Case study: a small helical binder on a winged helix-turn-helix regulator

An arginine stands at the centre of this site, its long charged side chain flanked by a tyrosine, a second arginine and a greasy patch. It belongs to a winged helix-turn-helix transcriptional regulator from Halobellus, one of a broad family of folds that commonly bind DNA. The binder is a minibinder of 68 residues. Every structure and every outcome below is computed; nothing has been measured.

Target sequence: MNILLGNRTHVIERIENEVEMLERHLRVLRLVIRNEPIGIVQLADELSIPDHKVRYSLRVLEEEGLIEPTDRGATTTDDLRTYLNGANDRIDGLRERVGALAIGGGSGDRDNAATADTRASEP
Starting binder: DEFEEALEMAREALREAPPDDGGISWKVFDGVDDAAERLARREDRSVDEVMDEYEEEMDEIYEEYRRR

Here is the predicted structure of the unmutated complex.
């Protein structure tokens, strides 16, 4: 930042930051699913990220009810499968909405896509 | 400063926590996460940005955690 007064906080940039954090949270969650129970040190070493970032992701996952701490590390909860089914559908929907965004000057199917809201449902 | 105070509280709590197998003792850092979230909201920054600003202090306390 240059300049303390520039346009450094674009809404798109904030969304990018949140997606980046979500990516980390999901990387952590996947390792917990595979290796539960597992603690901060092993997670950080396997992901090659700082311990405190792993710890914060575990806090977020715990608040969402996806993991819980135990004497031997993080473990998944009974709510995991239900939550992930809903989350995957929502992420797929976000993918489509983001893919339809454009800021003027674009061409192609943007005008069409505004009315084509049916995606193929999968079993 | 509020974040530094949270770090000192976590360090003290870590010393008093019973040893465990990488599990419940990490809860001593809940206060650090809370402080980071409050500071991030006040300053319109991400939690990662807040914690990165204090990287050296974070590394020290987590090194102490690793040594347990």
């Amino acid at each position: 930042m240059n300049i303390l007064l520039g346009n450094r906080t674009h809404v798109i940039e904030r969304i990018e930051n949140e997606v980046e954090m979500l990516e980390r949270h999901l990387r952590v969650l996947r390792l917990v699913i595979r290796n539960e129970p597992i603690g901060i040190v092993q997670l950080a070493d396997e992901l090659s990220i700082p311990d405190h970032k792993v710890r914060y992701s575990l806090r977020v996952l715990e608040e969402e009810g996806l993991i819980e701490p135990t004497d031997r590390g993080a473990t998944t909860t009974d709510d995991l499968r239900t939550y992930l089914n809903g989350a995957n559908d929502r992420i797929d929907g976000l993918r489509e909405r983001v893919g339809a965004l454009a800021i003027g000057g674009g061409s192609g199917d943007r005008d069409n896509a505004a009315t084509a809201d049916t995606r193929a449902s999968e079993p | 400063d509020e974040f530094e105070e949270a770090l000192e509280m976590a360090r003290e709590a870590l010393r008093e926590a019973p040893p465990d197998d990488g599990g419940i003792s990490w809860k001593v850092f809940d206060g650090v996460d809370d402080a980071a979230e409050r500071l991030a909201r006040r300053e319109d920054r991400s939690v990662d940005e807040v914690m990165d600003e204090y990287e050296e202090e974070m590394d020290e306390i987590y090194e102490e955690y690793r040594r347990r």

The central residue is the target's Arg55, beside its Tyr56 and Arg59. In the starting design, the binder's Trp26 covers the target's Ile40, Leu58 and Pro69, while the binder's Asp30, Asp33 and Asp34 face the two arginines. The binder's third helix runs past the target's Met21, His52 and Asp51. Each round is compared with the working design, the best found so far.

1. The first round puts glutamine in place of Gly23, in a binder loop that grazes the target's Thr70 to Gly73, and aspartate in place of Phe29, which lies against the target's Arg55 from the second helix. The predicted outcome of the two changes for engagement of the target is a loss, and the working design stands. Asp29 gains a salt bridge with Arg55, while Asp21 of the binder loses its backbone bond to the target's Asp71. Perhaps the new charge pair does not repay the aromatic surface given up.

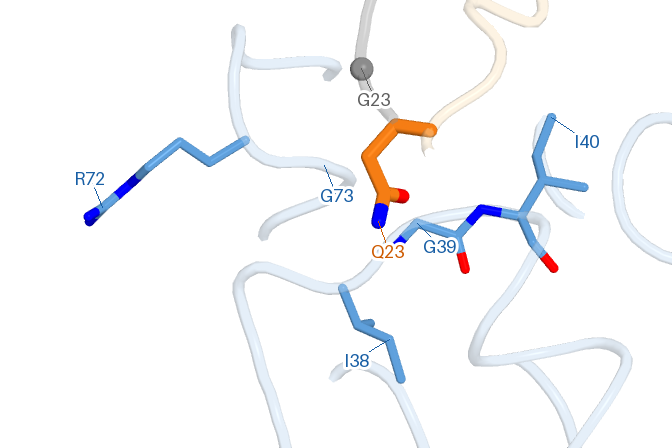
Glutamine in place of Gly23 (orange) over the old binder (gray), near the target's Ile38, Gly39, Ile40, Arg72 and Gly73 (blue). Each close-up shows one of several predicted models, with close polar atoms joined by dashes; the discussion ignores those that don't recur across predictions.

2. Four changes come together: valine in place of Trp26, tyrosine in place of Asp33, leucine in place of Tyr65 and tyrosine in place of Arg66. Trp26 covers the greasy patch; Asp33 pairs with the target's Arg55 and Arg59; Tyr65 rests on Ile40 and Val41; Arg66 pairs with Asp45 and Asp51. The target is predicted to associate less readily with this variant than with the working design, which is kept. The binder moves on the surface, and Val26 now reaches only Arg55. Tyr33 does bond to the backbone of His52, but valine is probably too small to cover the patch.

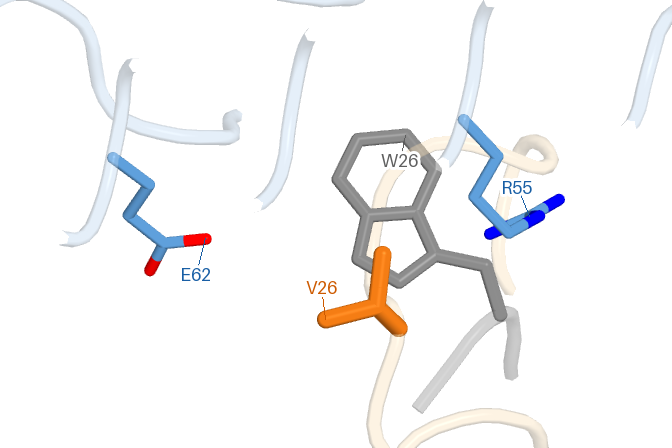
Valine in place of Trp26, with the old binder overlaid, near the target's Arg55 and Glu62.

3. Here a single change, glutamine in place of Glu49, falls on the third helix, where the glutamate only brushes the target's Asn17. Once it is made, the predicted interaction with the target is preserved much as in the working design, and the change is not carried forward. Gln49 lightly meets Glu13 and Asn17. With so little contact before or after, little seems to be at stake here.

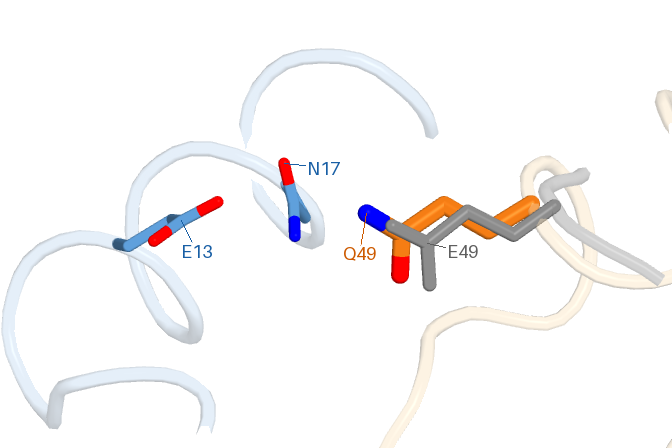
Glutamine in place of Glu49, near the target's Glu13 and Asn17.

4. This round pairs valine in place of Asp34, which forms a salt bridge with the target's Arg59, with alanine in place of Val47, which leans on the target's Tyr56. The predicted outcome for engagement of the target is a large loss, so neither is kept. Val34 merely skims Arg59, and Ala47 has no lasting contact. A likely reason is that valine cannot answer an arginine's charge and alanine is short, though the two effects are not separated.

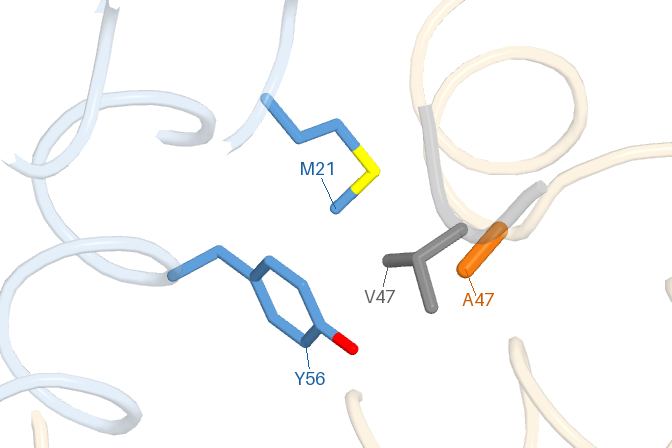
Alanine in place of Val47, near the target's Met21 and Tyr56.

5. Four second-helix residues change: leucine in place of Phe29, serine in place of Asp30, glycine in place of Asp34 and lysine in place of Glu37. Phe29 rests on the target's Arg55, Asp30 pairs with Arg55, Asp34 pairs with Arg59, and Glu37 bonds to Tyr56 while sitting uneasily near Glu63. The variant is predicted to associate far less readily with the target, and the working design stays. Lys37 gains a salt bridge with Glu63, and Leu29 still touches Arg55, but Ser30 and Gly34 offer the arginines no charge. That missing charge may outweigh the gain.

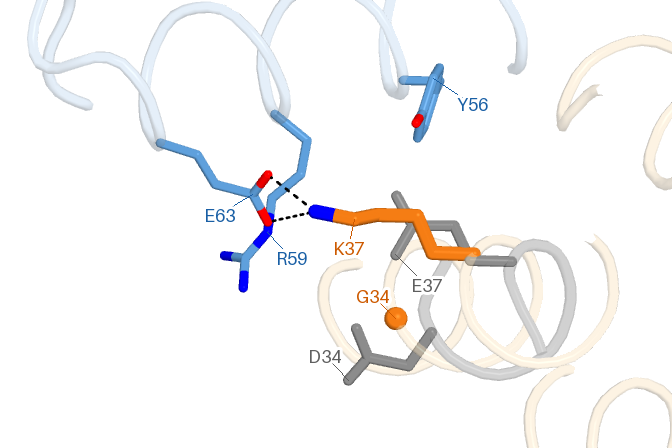
Lysine in place of Glu37 and glycine in place of Asp34, near the target's Tyr56, Arg59 and Glu63.

6. The changes are tyrosine in place of Asp30, methionine in place of Val47, glutamate in place of Asp48 and aspartate in place of Glu49. Asp48 touches the target's Met21 and pairs with its Arg24; the other three have the roles already described. Once the four are made, the interaction with the target is predicted to be undermined, and none is retained. Tyr30 lies on Arg59 and bonds to Glu62, Glu48 pairs with both Arg24 and Lys53, Met47 only skims Tyr56, and Asp49 touches nothing. Losing the charge that faced Arg55 may matter most, but the round cannot show it.

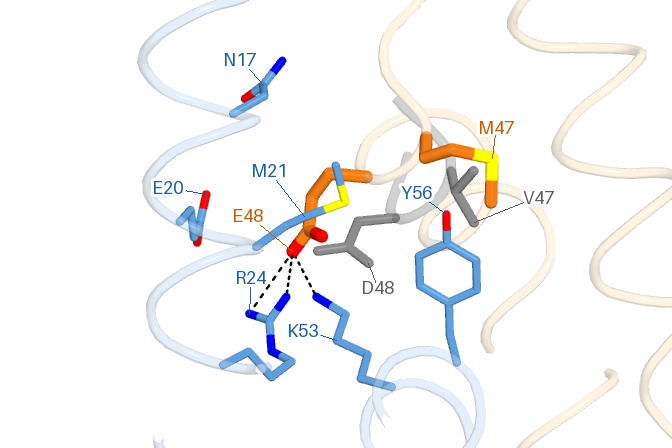
Glutamate in place of Asp48 and methionine in place of Val47, near the target's Asn17, Glu20, Met21, Arg24, Lys53 and Tyr56.

7. Now lysine replaces Asp21, glutamine replaces Asp30, methionine replaces Val47 and tryptophan stands in place of Tyr62. Asp21 has its loop contacts with the target's Asp71 and Arg72, and Tyr62 lies across Asp51, His52 and Arg55. The predicted outcome of the set for engagement of the target is a loss, and the working design is unchanged. Trp62 turns to Ile40 and Asp51, Met47 meets Met21 and Tyr56, Lys21 grazes Asp71, and Gln30 rests on Arg59. Neutral glutamine cannot replace the ion pair with Arg55, one possible cause.

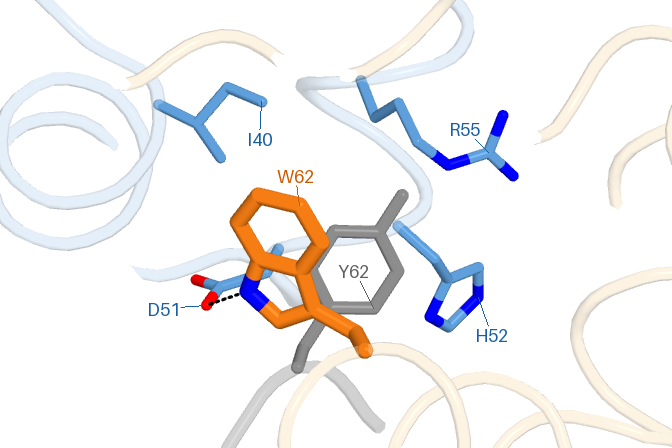
Tryptophan in place of Tyr62, near the target's Ile40, Asp51, His52 and Arg55.

8. This set is leucine in place of Asp21, isoleucine in place of Val47, glutamate in place of Asp48 and isoleucine in place of Tyr62, all at positions met before. The target is expected to associate far less readily with the variant, and the working design remains. Ile47 still meets Tyr56, and Glu48 keeps both Met21 and Arg24. Leu21 touches nothing, and Ile62 keeps only Asp51, perhaps because it lacks the breadth of tyrosine's ring.

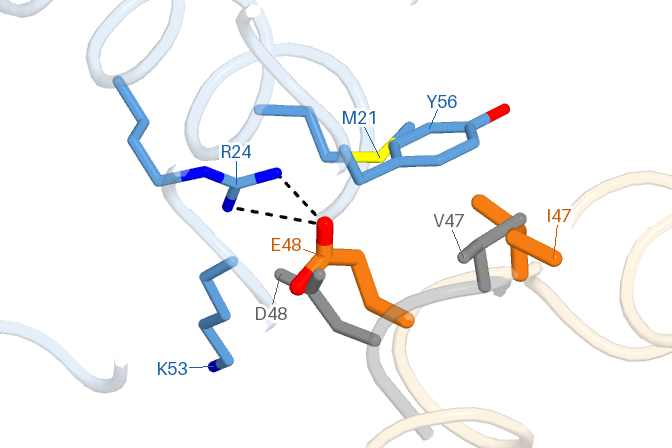
Glutamate in place of Asp48 and isoleucine in place of Val47, near the target's Met21, Arg24, Lys53 and Tyr56.

9. Leucine in place of Ile61 is the only change, on the third helix at a position that does not touch the target. Once it is made, the interaction with the target is predicted to be strengthened, and Leu61 joins the working design. The new side chain makes no contact with the target either, so the contacts do not explain the gain. An effect inside the binder is possible.

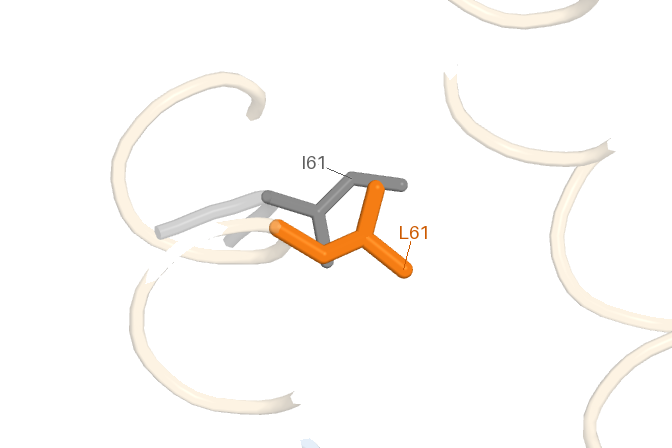
Leucine in place of Ile61, with no target residue close enough to be drawn.

10. Leucine in place of Met51 is tried alone. The methionine, on the third helix, rests on the target's His52 and Tyr56. The predicted outcome of the change for engagement of the target is a loss, and Met51 stays. Leu51 keeps both neighbours, but Trp26 and Tyr65 of the binder each lose the target's Ile40. Leucine's different shape may be felt there, though the local contacts explain little.

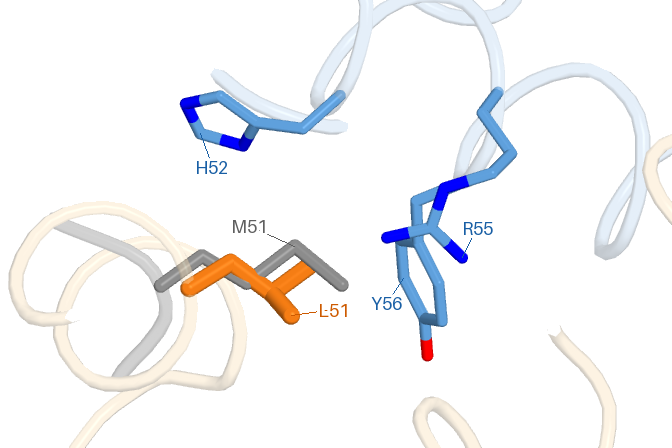
Leucine in place of Met51, near the target's His52, Arg55 and Tyr56.

11. Four changes follow: tryptophan in place of Asp33, valine in place of Ser46, arginine in place of Tyr62 and glutamate in place of Arg66. Ser46, in a loop, skims the target's Asn17, Glu18 and Met21. The variant is predicted to associate with the target far less readily than the working design, which is kept. Trp33 spreads over His52, Arg55, Tyr56 and Arg59, and Val46 presses closer to its neighbours. Yet Arg62 keeps only Asp51, and Glu66 now faces that same aspartate, where repulsion between like charges probably hurts.

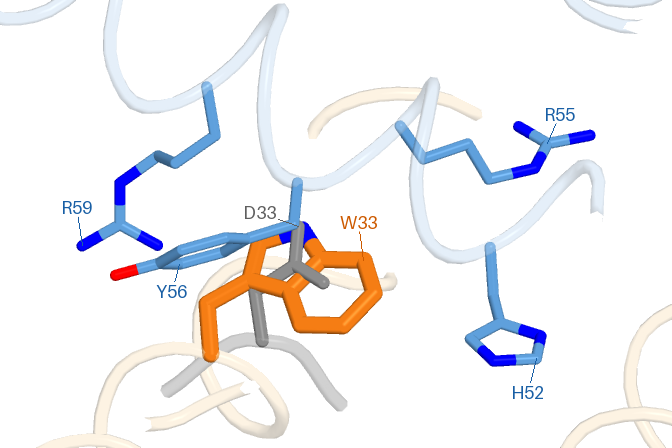
Tryptophan in place of Asp33, near the target's His52, Arg55, Tyr56 and Arg59.

12. Leucine in place of Asp21, glutamate in place of Gly23, leucine in place of Asp33 and methionine in place of Asp48 make up this round. Asp21 and Gly23 now only graze the target's loop. With all four made, the interaction with the target is predicted to be undermined, and none is kept. Leu33 lies on Arg55, Tyr56 and Arg59, and Met48 on Met21, Lys53 and Tyr56. Both touch plenty, but neither can pair with an arginine, which may be the cost.

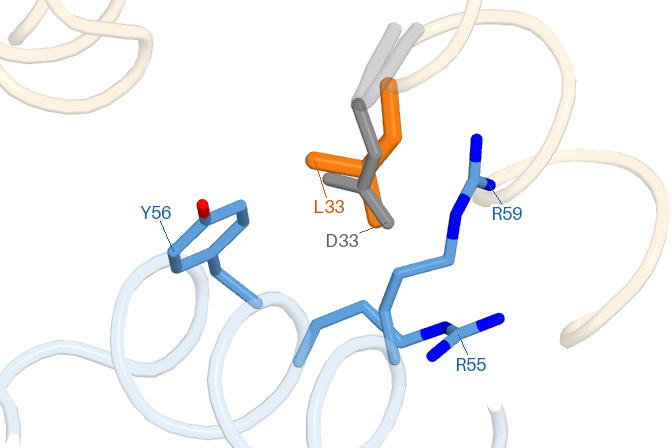
Leucine in place of Asp33, near the target's Arg55, Tyr56 and Arg59.

13. Proline in place of Asp48 is joined by arginine in place of the binder's Glu55, a third-helix residue without target contact. The predicted outcome for engagement of the target is a loss, and both are dropped. Pro48 touches Tyr56 but gives up Met21 and the salt bridge with Arg24; the new arginine reaches nothing. Proline also tends to disturb a helix, a plausible contributor.

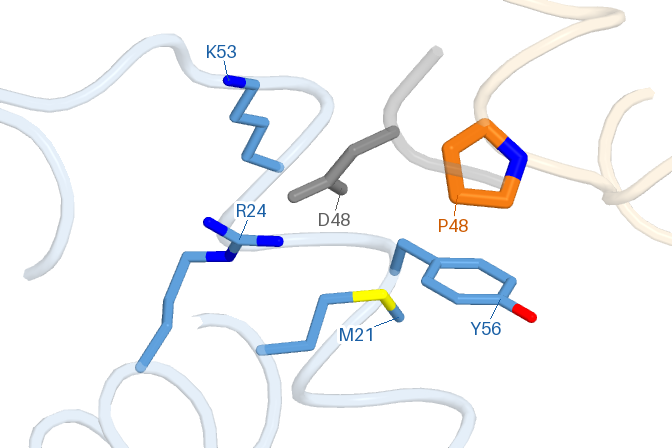
Proline in place of Asp48, near the target's Met21, Arg24, Lys53 and Tyr56.

14. Alanine is placed at two positions, in place of Glu37 and in place of Val47. Glu37 now pairs with the target's Arg59 as well as bonding to Tyr56. The doubly changed binder is predicted to associate far less readily with the target, and the working design holds. Ala47 still rests on Tyr56, whereas Ala37 only brushes it. Alanine has no polar group to replace the glutamate's links, a likely part of the loss.

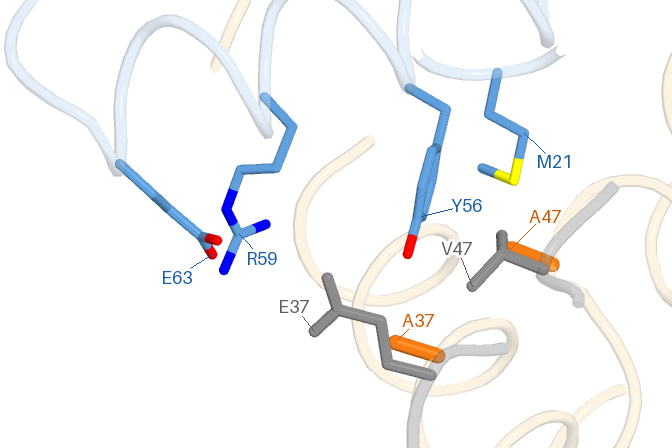
Alanine in place of Glu37 and of Val47, near the target's Met21, Tyr56, Arg59 and Glu63.

15. The changes are leucine in place of Gly23, serine in place of Asp30, glutamate in place of Met51 and asparagine in place of Arg66. Once they are made, the interaction with the target is predicted to be severely undermined, and none is carried forward. Leu23 finds Pro69 and Thr70, Ser30 bonds to Arg59, and Glu51 keeps only His52. Asn66 just grazes Val41 and Asp51; being neutral, it cannot form the salt bridges Arg66 makes, which may explain part of the loss.

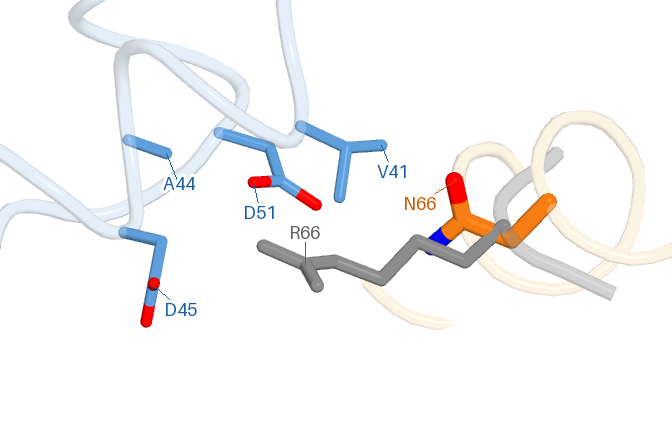
Asparagine in place of Arg66, near the target's Val41, Ala44, Asp45 and Asp51.

16. Valine in place of Asp21, which grazes the target's Asp71 and Arg72, comes with lysine in place of the binder's Glu55, which touches nothing. The predicted outcome for engagement of the target is a large loss, and the working design stands. The model does not place this variant reliably, so its contacts cannot be read and give no reason.

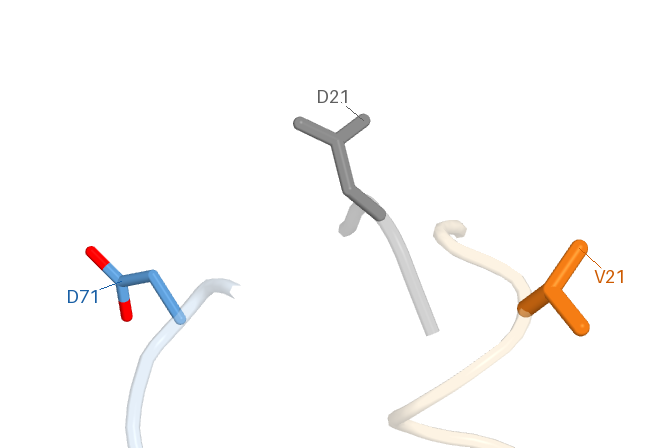
Valine in place of Asp21, laid onto the earlier design's pose, near the target's Asp71.

17. Serine in place of Asp1, glycine in place of Asp21, valine in place of Ile24 and glutamate in place of Lys27 change the binder's first residue and the approach to its second helix. Ile24 rests on the target's Thr70 and Asp71, Lys27 pairs with Glu62, and Asp1 touches nothing. The target is predicted to associate more readily with this variant, and all four changes enter the working design. None of the new residues touches the target, so the contacts do not explain the gain, nor can it be assigned to one change.

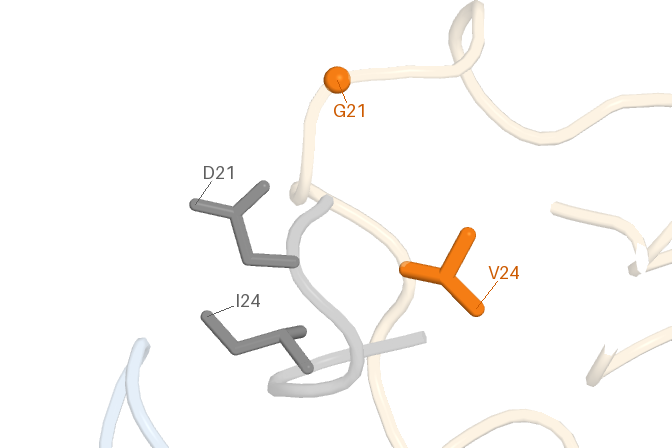
Valine in place of Ile24 and glycine in place of Asp21, with the old binder overlaid and no target residue close enough to be drawn.

18. Phenylalanine in place of Trp26 is combined with tryptophan in place of Asp48. Once both are made, the interaction with the target is predicted to be undermined, and neither is kept. The binder shifts, and Phe26 only skims Arg55, leaving the greasy patch. Trp48 lies over Met21, Arg24, Lys53 and Tyr56, and the binder's loop glycines form new backbone bonds. The smaller ring at position 26 probably covers too little.

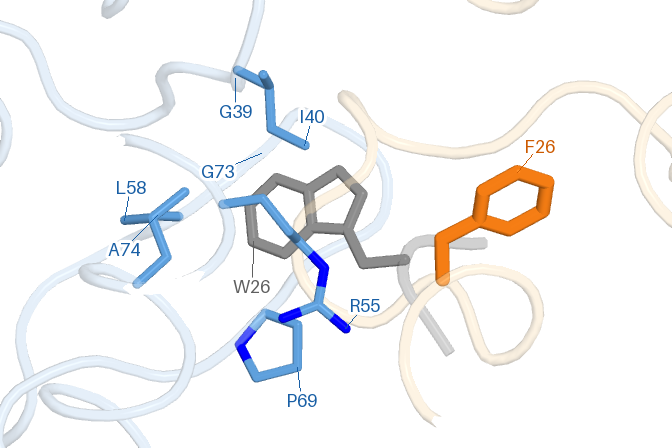
Phenylalanine in place of Trp26, near the target's Gly39, Ile40, Arg55, Leu58, Pro69, Gly73 and Ala74.

19. Glycine in place of Asp44, a loop residue lying against the target's Arg14, is paired with leucine in place of Met51. The predicted outcome for engagement of the target is an improvement, and both changes are carried forward. Gly44 forms a backbone bond with Thr9, and Leu51 keeps His52 but not Tyr56. Glycine's lack of a side chain may let the loop come close. Leu51 lost when tried alone in an earlier background, and this pairing does not show what differs now.

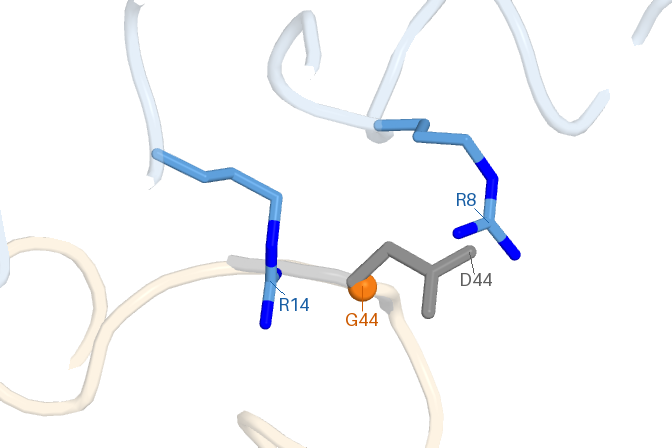
Glycine in place of Asp44, near the target's Arg8 and Arg14.

The working design is now the best of the series, predicted to engage the target far better than the start. It carries Ser1, Gly21, Val24, Glu27, Gly44, Leu51 and Leu61.

Final binder: SEFEEALEMAREALREAPPDGGGVSWEVFDGVDDAAERLARREGRSVDEVLDEYEEEMDELYEEYRRR

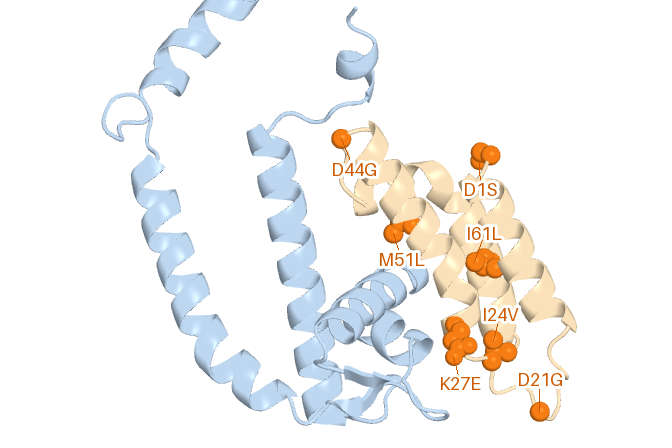
The whole final complex, target pale blue and binder pale orange, with the changed side chains as orange spheres.

What this target wants from a binder, as far as the predictions go, is a broad aromatic at position 26 over Ile40, Leu58 and Pro69; valine and phenylalanine both came in losing sets. They favor acids at 30, 33, 34 and 37 facing Arg55, Arg59 and Tyr56. Larger greasy residues at 33 gained contact but never a better outcome.

On the third helix, they favor aspartate at 48 near Arg24 and Lys53, tyrosine at 62 over His52 and Arg55, and arginine at 66 facing Asp45 and Asp51, where a glutamate is best avoided. Valine at 47 suits Tyr56 better than the alternatives tried. Nearly all these replacements came in company, so each preference is likely rather than proven. Position 49 tolerates glutamine, and leucine at 51 seems to depend on its surroundings.

Finally, contact is not everything: Leu61 helps in the predictions without touching the target, and the loop before the second helix improved, as part of a set, while giving contacts up.